The target was a putative bacterial enzyme.

Target sequence: MKIREFEIRDTETIVALWTQCGLVKPWNNPYKDITTKLAQGADLFLVAEVDSNIVASVMGGYEGHRGWANYLVVEPSKQGKGYGQQLMGELELRLKEKGCPKINLQVRSSNKKVIEFYLNQGFQVDDSVSLGKRLDGVSYQA

Starting binder sequence: MTKEEATAEYKEAQPHALKLDRKAARLAGKNHERAIAILKFLAAFYKWFEDHFKAEGDKNNEAKLKKLHEDAEKRRKKVEAN

The predicted pose of the binder on its target:
């Protein structure tokens, strides 16, 4: 498995992968997400290749205080092979190289399978509440 | 998604698309492969918004984004032909 930075030529493949994994909703623009990530810094936007095919991706970042992982996806037919775990391990290594002391992420509380995936990798549930506020005038989804 | 929501999404993303557009123009004579990749991205970006404005019945924004999509495709084909 080869892990590298996202390149703009990967866009169609990544959008298809996000769609297969249920991450593209009518109110979420995947092209907007990619353009804003490229503008802010995409060196931690990682793709994993097996036999020259992208099988997984994570949109990682370091905001200067904490690292973040968003949009971890593994191609459905390739799940259960450790690709997600290996990709997260590489993101963690690259964050460590930047001096980042902690990586954060969010998972819907109803998604127990994904929560267990991260707990098995040494993540812990933080003693905190996640709060969000829209700044673009879009109404919240319930 | 309402017309207002789609407009807000486009306005937020448009400056970054314009930055990529200028980069594609600089690369068209220097690195055809990278210029083509950016133009394919922009065509898909504009098409996504065109389809959403069409679904909301916003004919003015639909027409604007259709033109931008077509322009990106025309530019991509021109770079590929060189």
């Amino acid at each position: 498995m080869k892990i590298r930075e996202f390149e703009i030529r990967d866009t169609e493949t990544i959008v298809a992968l996000w769609t297969q994994c249920g991450l593209v909703k009518p109110w979420n623009n995947p092209y907007k997400d990619i353009t804003t990530k490229l503008a802010q810094g995409a060196d931690l936007f990682l793709v994993a290749e097996v036999d020259s095919n992208i099988v997984a991706s994570v949109m990682g970042g370091y905001e200067g205080h904490r690292g973040w992982a968003n949009y971890l996806v593994v191609e459905p037919s390739k799940q259960g092979k450790g690709y997600g775990q290996q990709l997260m391990g590489e993101l963690e290594l690259r964050l460590k190289e930047k001096g980042c002391p902690k990586i954060n992420l969010q998972v819907r509380s109803s998604n127990k399978k994904v929560i267990e995936f991260y707990l098995n990798q040494g993540f812990q549930v933080d003693d905190s509440v996640s709060l969000g506020k829209r700044l673009d005038g879009v109404s919240y989804q319930a | 998604m309402t017309k207002e929501e789609a407009t807000a999404e486009y306005k937020e993303a448009q400056p970054h698309a314009l930055k990529l557009d200028r980069k594609a123009a600089r690369l068209a004579g220097k690195n055809h492969e990278r210029a083509i990749a950016i133009l394919k991205f922009l065509a898909a970006f504009y098409k996504w918004f065109e389809d959403h404005f069409k679904a909301e019945g916003d004919k003015n924004n639909e027409a604007k984004l259709k033109k931008l999509h077509e322009d990106a495709e025309k530019r991509r084909k021109k770079v590929e032909a060189n």

All complexes were modelled, and the binding outcomes drawn from them are predictions, not measurements.

The first mutant carried L20->P, and its predicted affinity for the target worsened sharply. In the starting design, L20 on binder helix 1 lay against target I8, whereas the mutant could not be placed reliably on the target. Proline lacks a backbone amide hydrogen and probably disrupted the helix. The starting design remained the template, the best design so far.

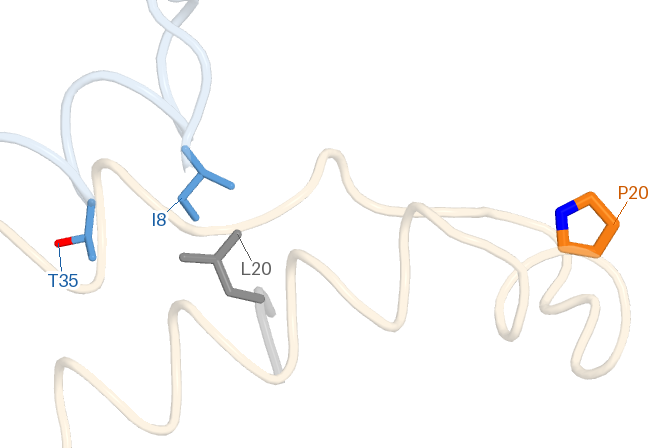
L20->P laid onto the earlier pose near target I8 and T35, with the old side chain gray, the new one orange and target residues blue. Here and below, any dashes link polar atoms that lie close in one sampled model; only those that persist from model to model count as bonds in the text.

The effect of F49->Y on predicted affinity was strongly beneficial. On binder helix 2, F49 had rested against target N29. Tyrosine kept that contact and added a hydrogen bond, suggesting that its hydroxyl suited this polar loop residue. Although binder E9 lost its salt bridge to target K32, it also ceased to lie near the like-charged target D136. This mutant became the template.

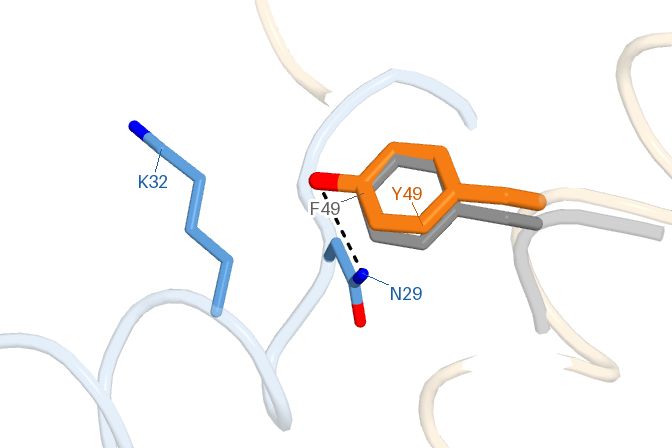
F49->Y beside target N29 and K32.

F45->T likely made the design a much looser binder than the template. The ring of F45, on helix 2, had touched target Y31, K32 and T35, and with threonine no dependable binding mode emerged. The smaller side chain may have left a gap that its neighbours could not fill. The template was retained.

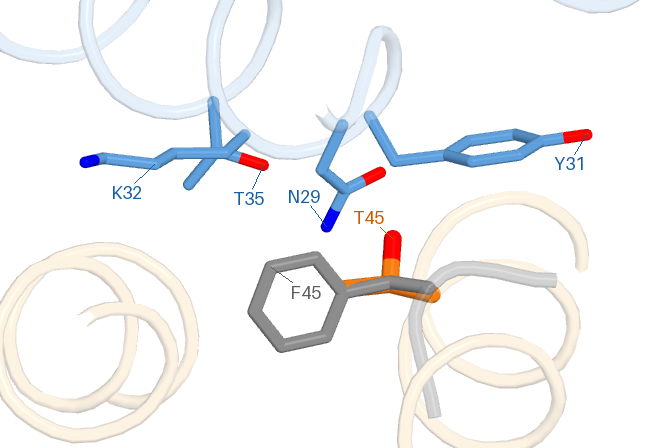
F45->T with target N29, Y31, K32 and T35.

When A13->I + F45->T was introduced into the template, predicted binding improved. On helix 1, A13 had met only target K32, while isoleucine also reached T35. Binder T45 touched only target Y31. Since F45->T alone had been damaging, I13 apparently compensated by covering the surface the ring had vacated, although A13->I was not tested separately. Binder E9 also gained a hydrogen bond to target N29, while binder M1, E12 and W48 lost contact with target W27, K32 and N28, respectively. Both substitutions were carried forward.

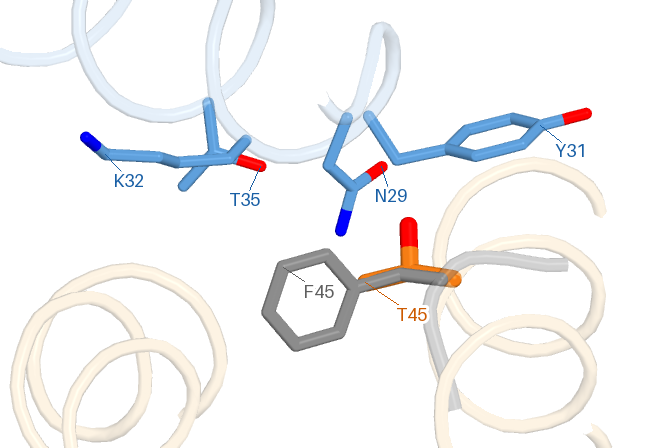
F45->T in the double mutant, with target N29, Y31, K32 and T35.

The next mutant combined F41->L + A44->G, and modelled affinity worsened greatly. On helix 2, F41 had nestled among target I8, T11, Y31, I34 and T35, and A44 had met target Y31. The mutant had no reliable placement. Lost nonpolar bulk and a helix loosened by glycine were both plausible causes, which this mutant could not separate. Neither substitution was kept.

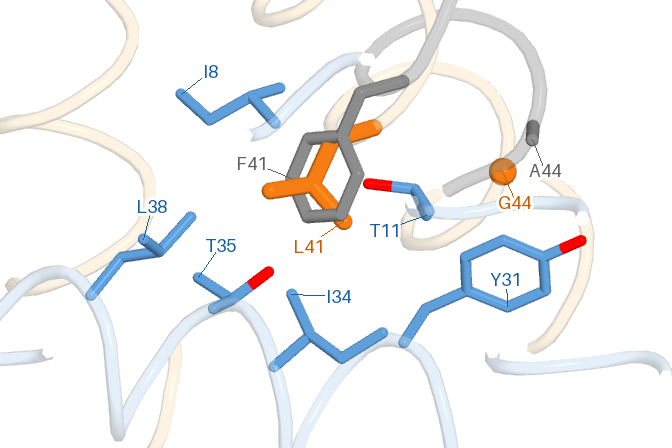
F41->L + A44->G among target I8, T11, Y31, I34 and T35.

The computed effect of I38->G on affinity was detrimental. I38, on helix 2, had leaned on target I8, which glycine scarcely reached, and binder L20 lost its hold on the same residue. Nonpolar cover for target I8 therefore seemed useful, and isoleucine stayed.

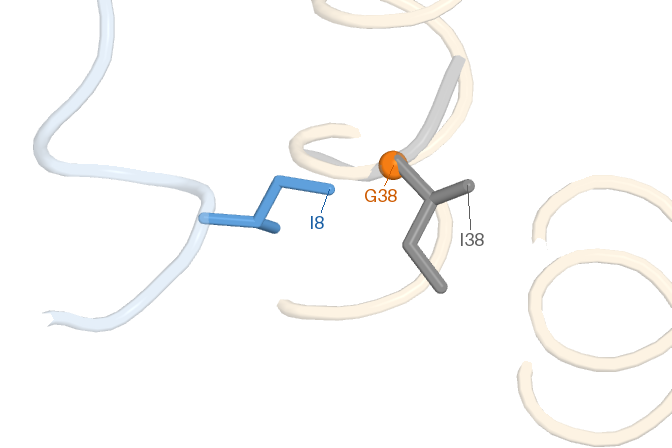
I38->G next to target I8.

F41->L alone likely loosened binding relative to the template. Leucine retained most of the ring's partners but missed target T11, and the binder shifted. Binder M1 and A8 gained contacts with target W27 and D136, but binder E12 approached the like charge of D136, and binder E9, H16 and L20 lost their links to target N29, T35 and I8. The substitution was dropped. Its milder penalty implied that A44->G had added to the damage in the double mutant.

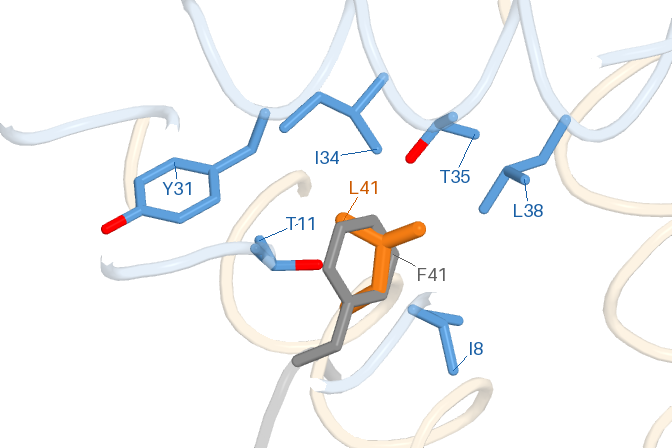
F41->L among target I8, T11, Y31, I34 and T35.

When W48->Y was introduced, modelled binding declined. Tyrosine at this helix 2 position still met target N29 and Y31, as tryptophan had, but binder F41 lost contact with Y31. The larger indole may have helped seat that target ring against the helix, and W48 was retained.

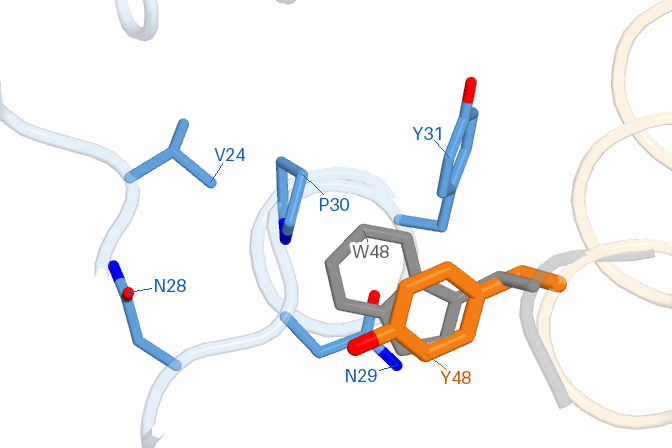
W48->Y near target N28, N29, P30 and Y31.

With M1->D, predicted affinity worsened. M1, in the binder's N-terminal loop, had only grazed target P26, and aspartate made no lasting contact. So small a change in contacts did not explain the result. The template was unchanged.

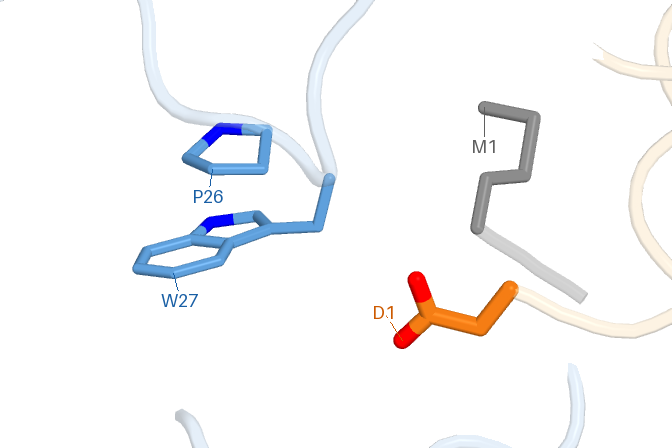
M1->D near target P26 and W27.

The expected effect of I38->M on affinity was unfavorable. Methionine preserved the contact with target I8, but binder L20 again lost its own. As both glycine and a longer, flexible chain fared worse, the branched shape of isoleucine appeared to matter, and it was kept.

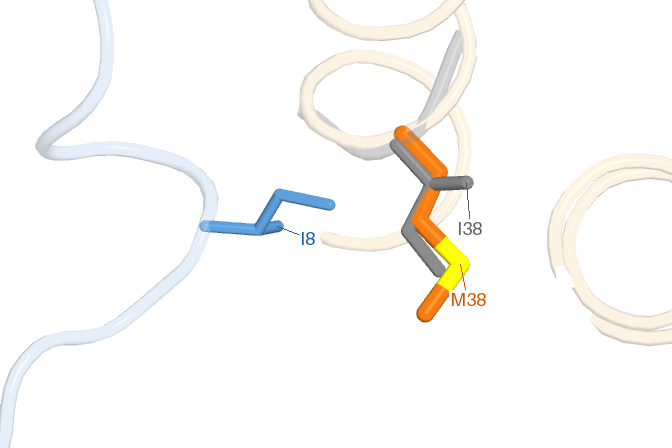
I38->M next to target I8.

F41->Q likely made the design a far looser binder, and it was not adopted. The contacts of F41 around target I8 and I34 gave way to a complex with no trustworthy arrangement. A polar amide was presumably a poor match for these hydrophobic side chains.

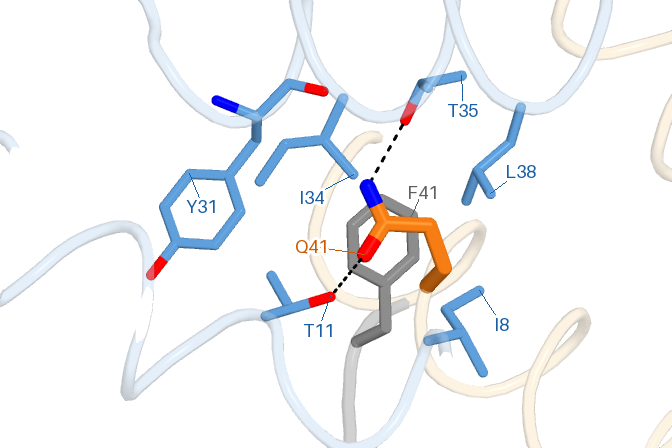
F41->Q among target I8, T11, Y31, I34 and T35.

When F41->Y was placed in the template, predicted binding declined steeply. Tyrosine added only a hydroxyl, yet the binder no longer settled convincingly on the target. The site around target I8, T11 and I34 may have lacked room for that group, or a well-placed hydrogen-bonding partner. Phenylalanine remained.

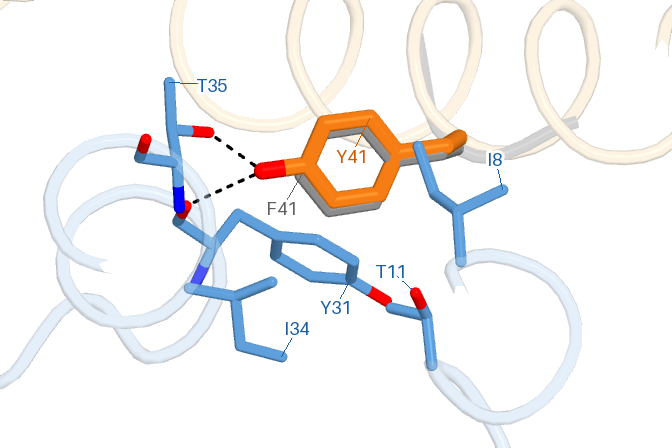
F41->Y among target I8, T11, Y31, I34 and T35.

In the R22->K mutant, computed affinity was essentially maintained. Neither side chain at this helix 1 position engaged the target consistently, and the positive charge was conserved, which fitted the neutral result. The template kept arginine.

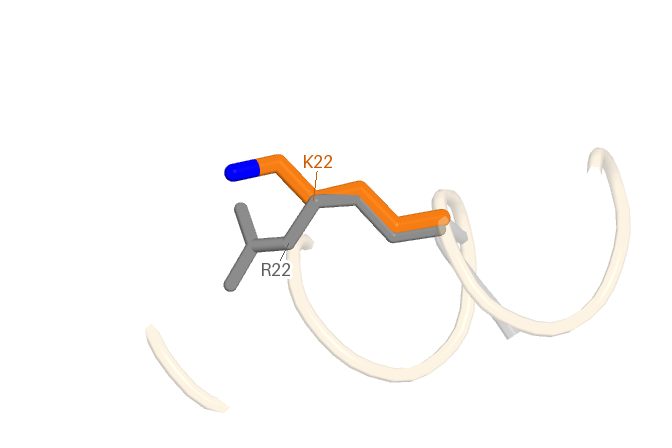
R22->K, with no target residue close enough to be drawn.

The effect of A17->L on predicted affinity was beneficial. A17, on helix 1, had made no stable target contact, whereas leucine reached target T35, already bordered by binder I13, H16 and F41. The longer side chain probably extended the nonpolar packing around that threonine. This mutant became the template.

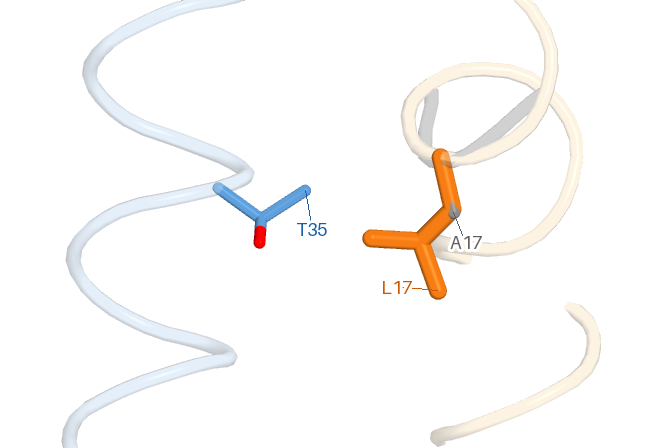
A17->L beside target T35.

L65->F likely made the design a tighter binder than the template. The position lay on helix 3, and neither residue held a contact with the target, so the interface offered no explanation. Better packing within the binder was one untested possibility. The substitution was carried forward.

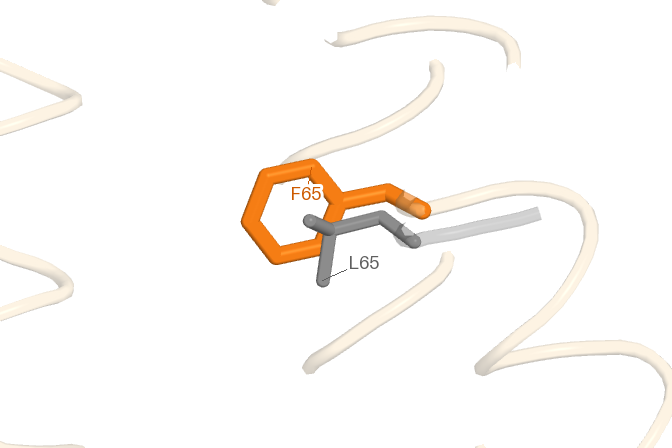
L65->F, with no target residue close enough to be drawn.

When A37->M was introduced, computed binding declined. Alanine and methionine at this helix 2 position both lay against target R9, leaving the cause unclear. The extra bulk found no new partner and may have been awkward to accommodate. Alanine was retained.

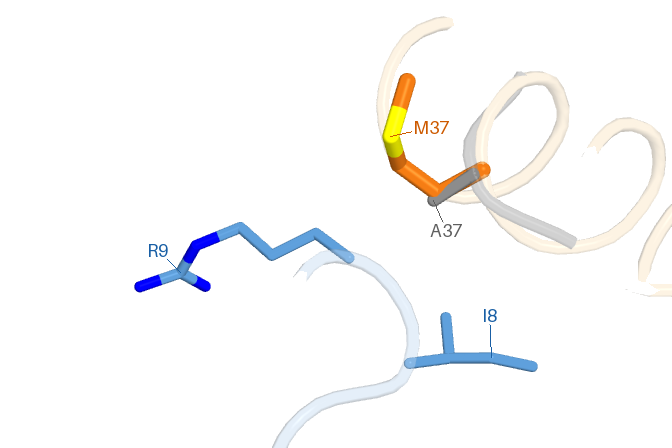
A37->M near target I8 and R9.

With F41->S, predicted affinity worsened markedly. Serine still touched target I8 and T11 and formed a hydrogen bond to T11, but it did not reach I34 or T35. Binder I13 and H16 also parted from target T35. The new bond apparently could not replace the ring's packing, and the mutant was set aside.

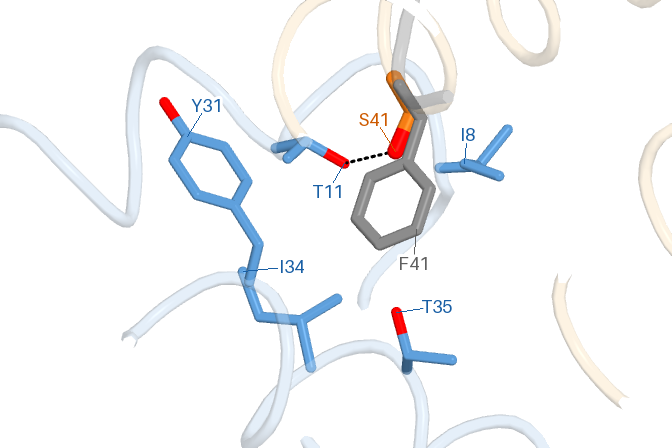
F41->S among target I8, T11, Y31, I34 and T35.

The modelled effect of Y49->W on affinity was strongly detrimental. Y49 had formed a hydrogen bond to target N29, which tryptophan only brushed. Binder E9 lost its own bond to N29, and binder H16 left target T35. Together with the earlier comparison to phenylalanine, this suggested that the position needed a well-placed hydroxyl more than aromatic bulk. Tyrosine stayed.

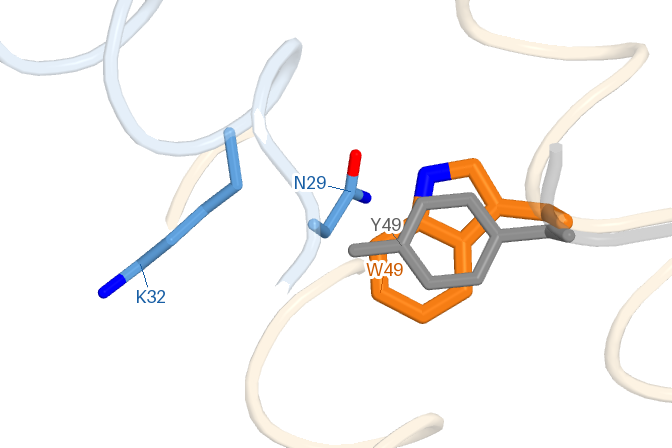
Y49->W beside target N29 and K32.

The best design overall carried A13->I + A17->L + F45->T + F49->Y + L65->F. It was predicted to bind far better than the starting design, and its interface was modelled with confidence.

Final binder sequence: MTKEEATAEYKEIQPHLLKLDRKAARLAGKNHERAIAILKFLAATYKWYEDHFKAEGDKNNEAKFKKLHEDAEKRRKKVEAN

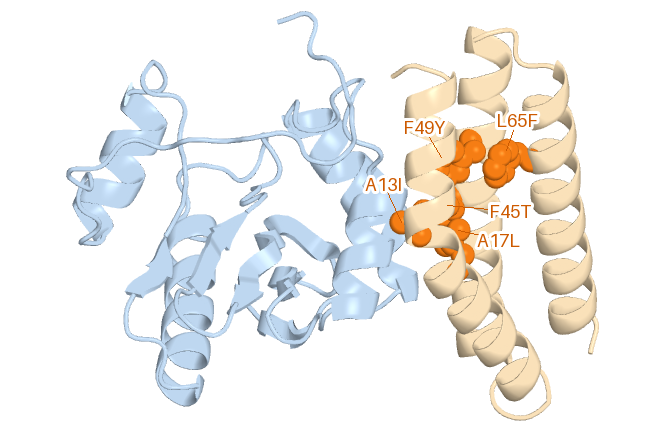
The final complex, with the target pale blue, the binder pale orange and side chains that differ from the start as orange spheres.

Overall, the predictions favored a binder that covered target I8, Y31, I34 and T35 with closely fitting, largely nonpolar side chains from helices 1 and 2. Binder F41 was central, outperforming leucine, glutamine, tyrosine and serine. Aliphatic binder residues suited the surrounding surface, with L20 and I38 on target I8, I13 on target K32 and T35, and L17 on T35. Around target N29 and Y31, the preferred arrangement was a large aromatic at binder position 48 and hydrogen bonds from binder Y49 and E9 to N29. Alanine was preferred to methionine at binder position 37, and binder M1 and F65 were favored for reasons the contacts did not reveal.

The predictions argued against proline at binder position 20, glycine at 38 or 44, methionine at 38, and any of the tested replacements for F41, W48 or Y49. A small side chain at binder position 45 was tolerated only alongside I13, which suggested that positions sharing a patch of this target are best chosen together.